# Substitutions in a minibinder against ribonuclease VapC

The target was ribonuclease VapC from the DPANN group.

Target sequence: MTLLLDTSVLIAIEKKEAHIKEKLNQIRKQHQTIPAISLITYTEMITGYKKREIKNQEKAIGFLNNFTFLPATKETATILANLKYTYDQKGNTPSLADLFIAAQAKEHHLTLITKDKDFERIDEIDKIILA

Starting binder sequence: DKEELKEKVKEMIEELLRIFAEKAGNSNNKEYLRVFFRRLRRFFDLANDGDEDEQEKIYYQLEGLKDFIIFFF

The predicted pose of the binder on its target:
């Protein structure tokens, strides 16, 4: 089982938030692969790096590029459309970005690791929400 | 100086190999081992063939790779 990390977790790692390394290491004992990141997460991180000095951008890119990157596919789009329809019918739709991340988690059978409680209501995916 | 920067990159690659051996000596992650060595080979090739700007980018990206290994291994 491969973990999918979102922007909230990557930011926590970069800020060296207390216990983030311990929490991830405890979870990773059950997983043997490099964690993955969504296309959305990659976009969000690269966007944030644009504000930095060039040396700090390159260092951050050097860190980020070691995760498994998940490209978008027609299957991604189909799953995303199904999720959007489902949650639109329920009347409390997560953001399109969150649904995209959920779609990629479902597409690739990944467990999403996030600090964003909005993912609690997305029943179609396995997830671990960090405090 | 291009030759000085090549030497810095080479020294960083040697340090990364030592850290990886210490941190991941018992790793079962064959996929990451392959990715790790592929990235080091790419960095080495670019350091030899790239201009000074590319070599400087490589050096900082190697620092990022070092942080990744320390955190996850």
């Amino acid at each position: 089982m491969t973990l999918l990390l979102d922007t909230s977790v990557l930011i926590a790692i970069e800020k060296k938030e207390a216990h983030i390394k311990e929490k991830l290491n405890q979870i990773r004992k059950q997983h043997q692969t490099i964690p993955a990141i969504s296309l959305i997460t990659y976009t969000e991180m690269i966007t944030g790096y644009k504000k930095r000095e060039i040396k700090n951008q390159e260092k951050a890119i050097g860190f980020l590029n070691n995760f498994t990157f998940l490209p978008a596919t027609k299957e991604t789009a189909t799953i995303l459309a199904n999720l959007k329809y489902t949650y639109d019918q329920k009347g409390n739709t997560p953001s399109l970005a969150d649904l995209f991340i959920a779609a990629q988690a479902k597409e690739h059978h990944l467990t999403l690791i996030t600090k964003d409680k909005d993912f609690e209501r997305i029943d179609e995916i396995d997830k671990i929400i960090l405090a | 100086d291009k030759e000085e920067l090549k030497e810095k990159v080479k020294e960083m690659i040697e340090e990364l190999l030592r850290i990886f051996a210490e941190k991941a000596g018992n790793s079962n992650n064959k996929e990451y081992l392959r990715v790790f060595f592929r990235r080091l080979r790419r960095f080495f090739d670019l350091a030899n063939d790239g201009d000074e700007d590319e070599q400087e980018k490589i050096y900082y990206q190697l620092e990022g790779l070092k942080d990744f290994i320390i955190f996850f291994f």

Every structure and effect reported here was predicted by computation rather than measured.

1. R39->E with F72->A was predicted to be damaging relative to the starting binder, the first parent sequence. Binder R39 had hydrogen-bonded to target N66 and the N65 backbone, whereas E39 only grazed N66. A72 kept a backbone hydrogen bond to target R28 but lost the ring's packing against R28, P35 and F67. Either loss could explain the result.

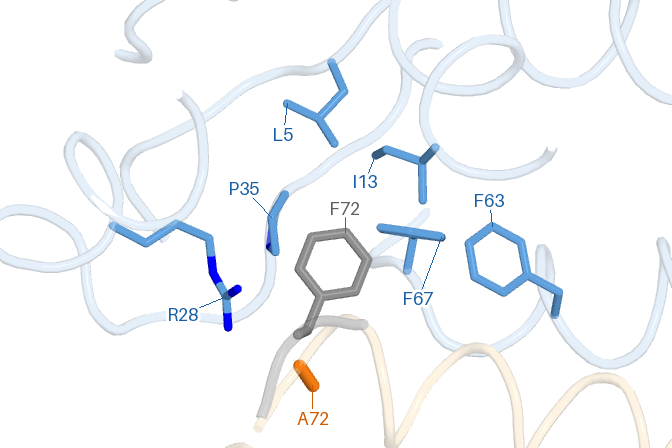
Binder F72->A near target R28, P35 and F67, with the old side chain gray, the new one orange and target residues blue. These views use one predicted model apiece and draw its polar contacts as dashes; a bond that most other predictions lack is treated as absent in the text.

2. With E31->D, F68->I and F72->L, predicted affinity decreased sharply. Binder I68 lost target I34, L72 met target L24 instead of P35 and F67, and the pose shifted. Binder position 31 had no stable contact before or after, so the likelier cause was that smaller aliphatic groups filled the two aromatic sites poorly.

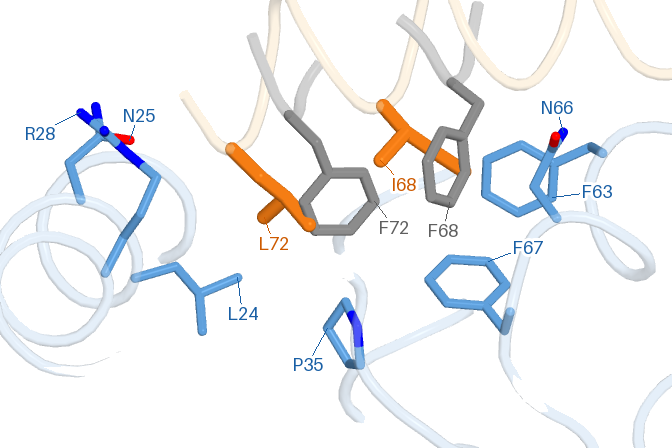
Binder F72->L and F68->I near target L24, R28, F63 and F67.

3. F20->V with Y32->E was expected to help, and the variant became the parent sequence. Binder position 32 moved from target I34 to T33, while binder F36 gained contact with target I34 and N66. Removing the tyrosine may have let F36 settle there, although F20->V, away from the interface, could have contributed indirectly.

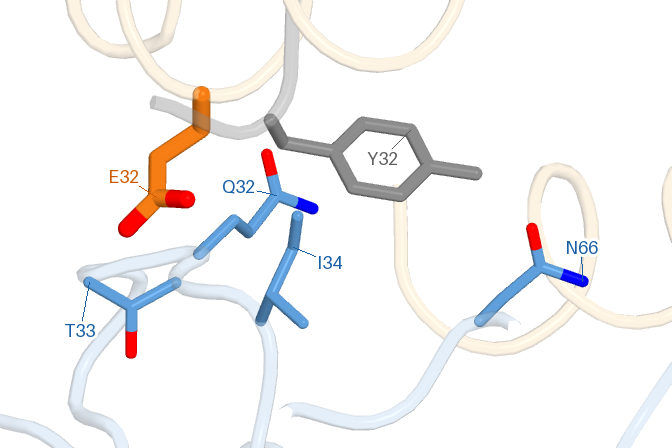
Binder Y32->E near target Q32, T33, I34 and N66.

4. G64->Y, D67->L and F68->Q together were predicted to be severely damaging. The variant could not be placed reliably on the target. In the parent sequence, D67 formed a salt bridge with target K59, and F68 lay against target F63, N66 and F67. Losing that charge or ring, or crowding the interface at binder G64, could each have been responsible.

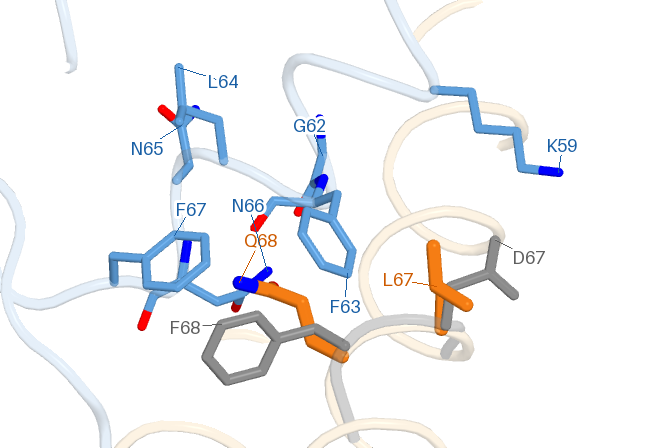
Binder D67->L and F68->Q, overlaid on the parent pose, near target K59, F63, N66 and F67.

5. F36->S, F71->W and F72->G were expected to hurt greatly. Binder S36 lost target I34 and N66, W71 kept most of its hydrophobic neighbours, and G72 retained only the backbone bond to target R28. Binder F73 took over contact with target R28, P35 and F67, but this apparently could not make up for the missing rings.

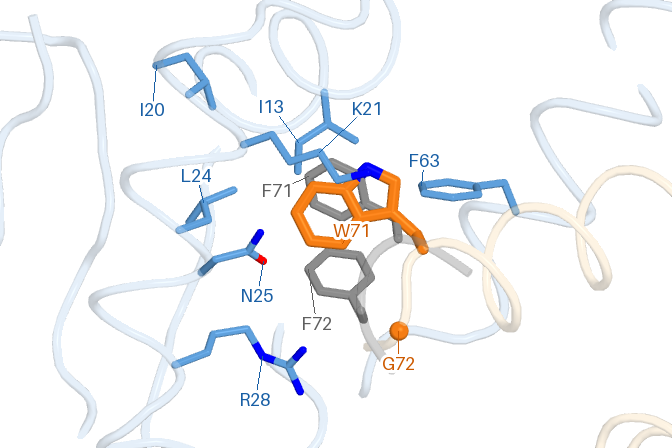
Binder F71->W and F72->G near target I13, K21, L24 and R28.

6. R39->K, Q61->R and F71->I were predicted to be tolerated, with no gain, and were not retained. Binder K39 still hydrogen-bonded to target N66, and R61 replaced a hydrogen bond to target E58 with a salt bridge. I71 kept target I13 and exchanged I20, K21 and L24 for F63. Binder F72 also reached I13 and F63, perhaps compensating for its smaller neighbour.

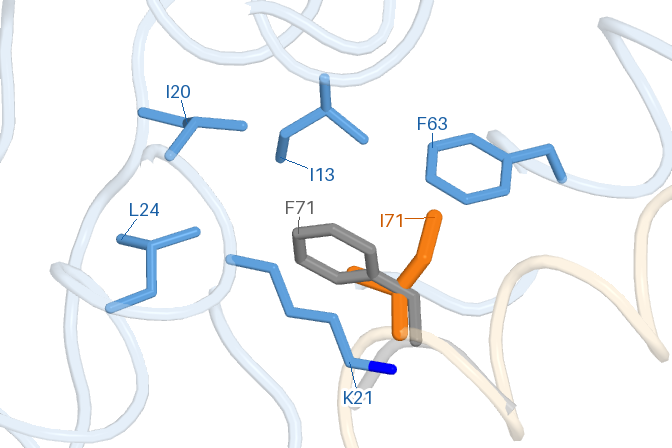
Binder F71->I near target I13, I20, K21, L24 and F63.

7. After N29->R, K57->D and F68->L, predicted affinity decreased steeply. No dependable pose emerged, so the new contacts were unknown. Binder K57 had rested against target E58, where an aspartate might be repelled. Leucine may also have been a poor replacement beside target F63 and F67, and arginine may have disturbed binder N29's contact with target Q32.

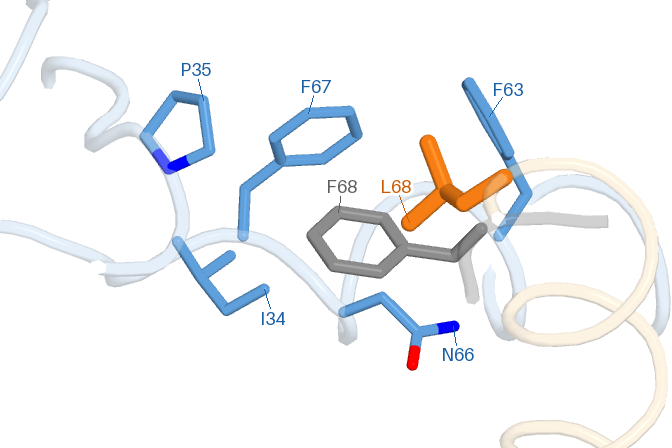
Binder F68->L near target I34, F63, N66 and F67.

8. N29->S, E63->W and G64->T were predicted to be highly damaging. Binder S29 still hydrogen-bonded to target Q32, but W63 lost the contact with target K59. T64 added hydrogen bonds to target G62 and N66, while binder F36 lost its contact with N66 and binder R39 lost a hydrogen bond to it. The threonine may therefore have displaced more useful interactions.

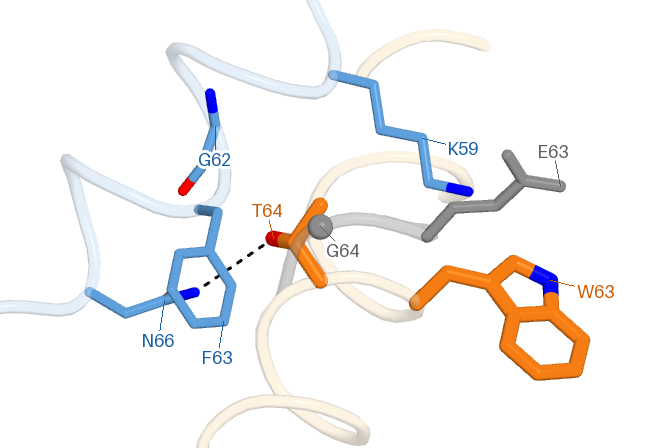
Binder G64->T and E63->W near target K59, G62, F63 and N66.

9. K57->M, G64->S and F72->W were expected to hurt badly, and left the binder's placement uncertain. Binder F72 had fitted among target L5, R28, P35 and F67, a site that may be too tight for tryptophan. Serine could also have hindered the close approach that glycine allowed, but no new contacts were available to test either idea.

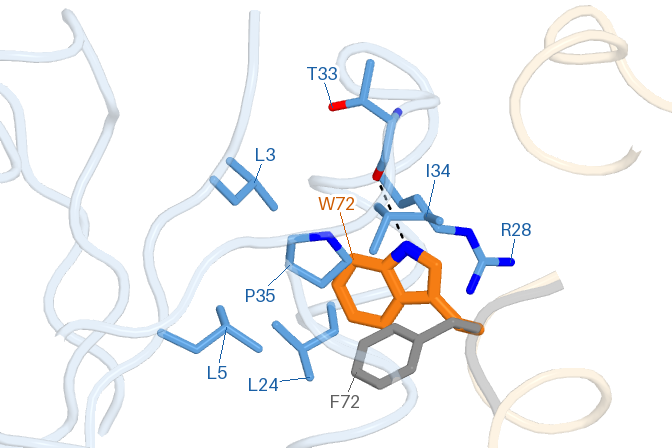
Binder F72->W near target L5, L24, R28 and P35.

10. K6->L, A24->V and L65->F were predicted to be advantageous, and all three entered the parent sequence. Binder L65 had only brushed target G62, F63 and N66, whereas F65 rested against N66. The larger ring plausibly improved the fit. Binder positions 6 and 24 made no lasting target contact, though an effect through the binder's own fold remained possible.

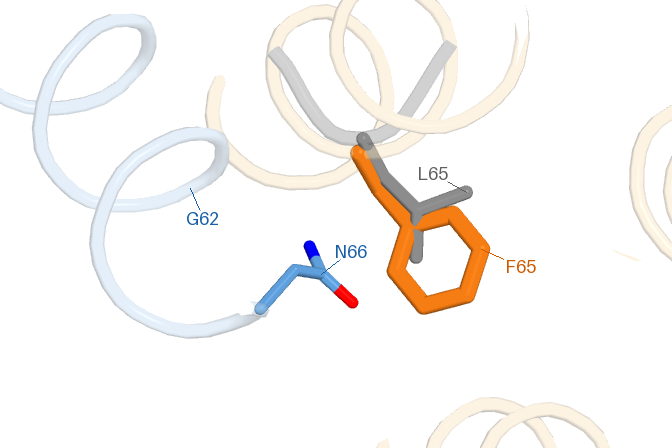
Binder L65->F near target G62 and N66.

11. With E11->D, N29->L and R39->K, predicted affinity decreased. Binder L29 reached target I34, while binder E32 and V35 lost their hold on it, suggesting a local rearrangement. K39 kept none of the arginine's contacts with target N66. Binder position 11 stayed out of the interface.

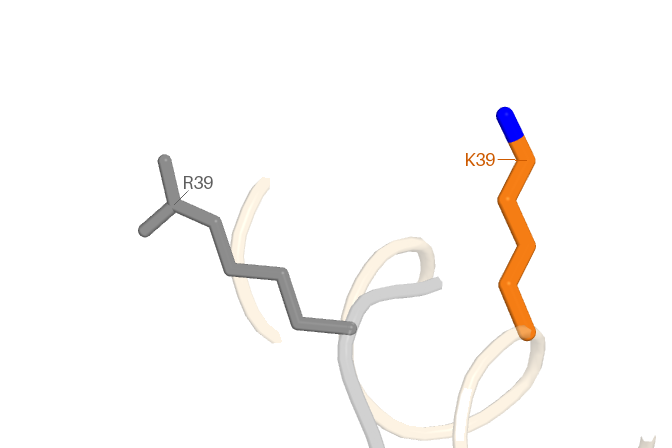
Binder R39->K, with the parent binder overlaid on the new pose and no target residue close enough to draw.

12. R39->K with Q61->R left predicted affinity essentially unchanged, and the parent sequence was kept. Binder K39 hydrogen-bonded to the backbone of target N65 instead of to N66. R61 formed a salt bridge with target E58 and also reached I61. These appeared to be roughly even exchanges of polar contacts.

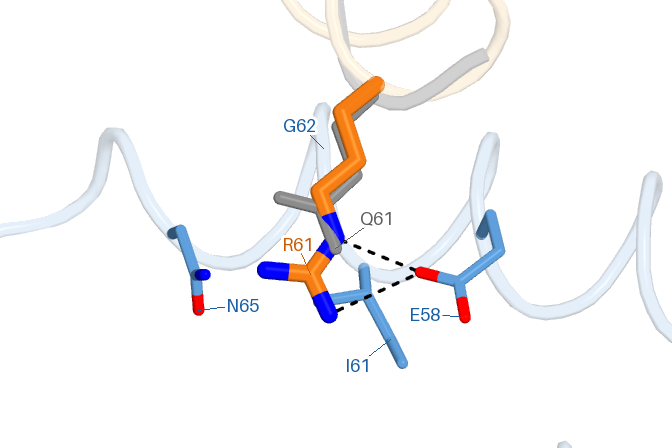
Binder Q61->R near target E58, I61, G62 and N65.

13. F72->L with F73->L was predicted to be strongly damaging. Binder L72 kept the backbone bond to target R28 but no longer filled the site lined by L5, P35 and F67. L73 lost target Q32 and I34. Hydrophobicity alone seemed insufficient here without the size and flat shape of phenylalanine.

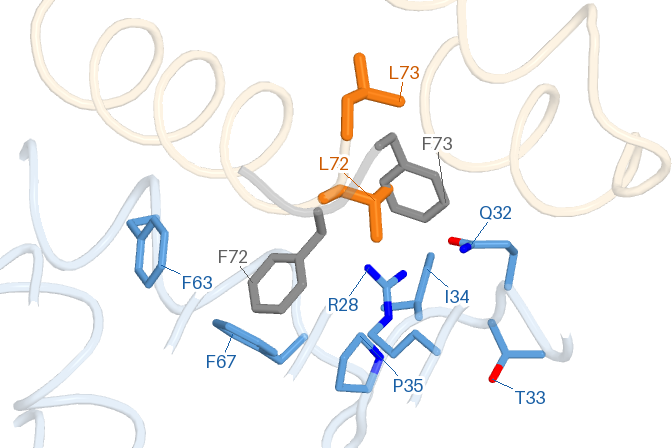
Binder F72->L and F73->L near target R28, Q32, I34, P35 and F67.

14. N29->L, R39->K and Q61->R were expected to hurt. As in trial 11, binder L29 met target I34 while binder E32, V35 and K39 disengaged, although R61 paired with target E58. Only N29->L distinguished this variant from that of trial 12, which implicated the leucine in this background. It probably competed with the binder's second helix for I34.

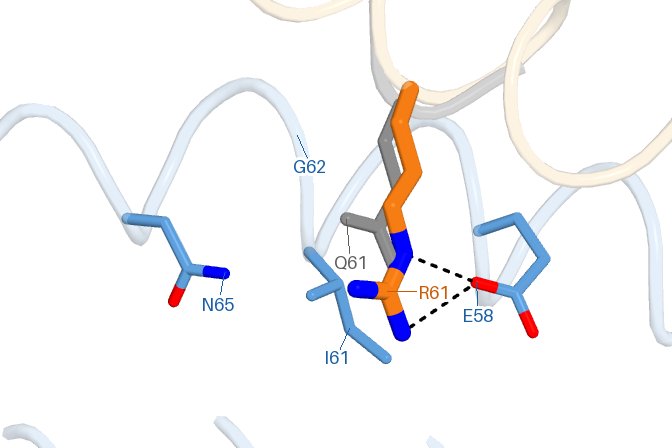
Binder Q61->R beside target E58, I61, G62 and N65.

15. R39->Y, F72->Y and F73->L produced a large decrease in predicted affinity. Binder Y39 still hydrogen-bonded to target N66, but Y72 lost target L5 and F67, and L73 moved from target Q32 and I34 to R28. The hydroxyl of Y72 may have suited the largely nonpolar site poorly, though its effect was not isolated.

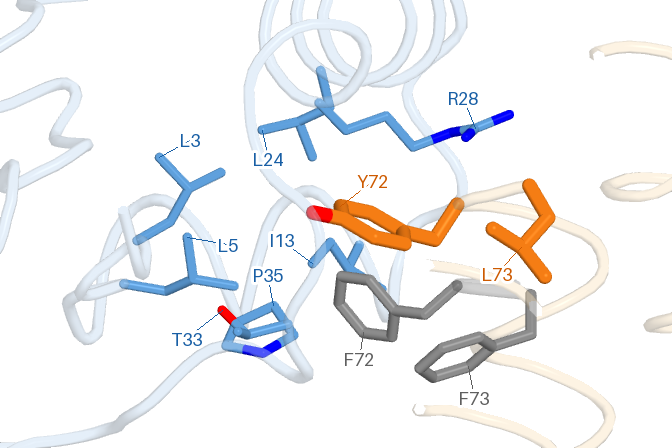
Binder F72->Y and F73->L near target L5, L24, R28 and P35.

16. Q61->R with I70->K was predicted to be tolerated, without improving on the parent sequence. Binder R61 again formed a salt bridge with target E58, apparently worth little more than glutamine's hydrogen bond. K70 bonded to target K21 through its own backbone, an interaction that did not require lysine.

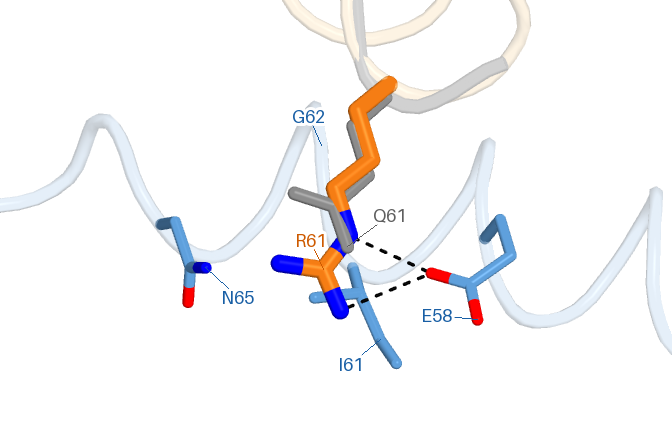
Binder Q61->R with target E58, I61, G62 and N65.

The best design was that of trial 10, which carried K6->L, F20->V, A24->V, Y32->E and L65->F. Its predicted affinity was far above that of the starting binder, and its interface was modelled with confidence.

Final binder sequence: DKEELLEKVKEMIEELLRIVAEKVGNSNNKEELRVFFRRLRRFFDLANDGDEDEQEKIYYQLEGFKDFIIFFF

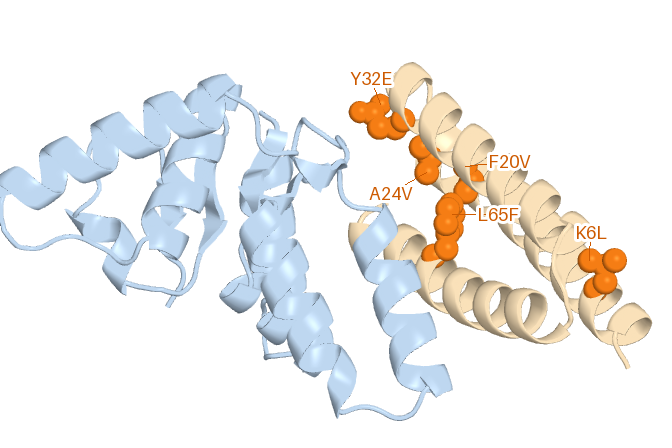
The final complex, with the target pale blue, the binder pale orange and side chains that differ from the start as orange spheres.

Overall, the predictions favored phenylalanines on the binder's third helix: F68 against target F63, N66 and F67, and F72 among target L5, R28, P35 and F67. Every variant replacing either was expected to hurt, as were those replacing binder F73 or enlarging binder G64, although these substitutions always came with others. Binder position 71, beside target I13, appeared more permissive and accepted isoleucine in one combination.

Around this core, the favored design placed binder E32, V35 and F36 against target I34, and binder F65 against target N66. It kept an acidic binder D67 opposite target K59, a basic hydrogen-bond donor at binder position 39 near target N66, and a donor at binder position 61 for target E58, where arginine offered no evident gain over glutamine. The predictions argued against leucine at binder position 29 and, more generally, against adding contacts at the expense of these existing ones.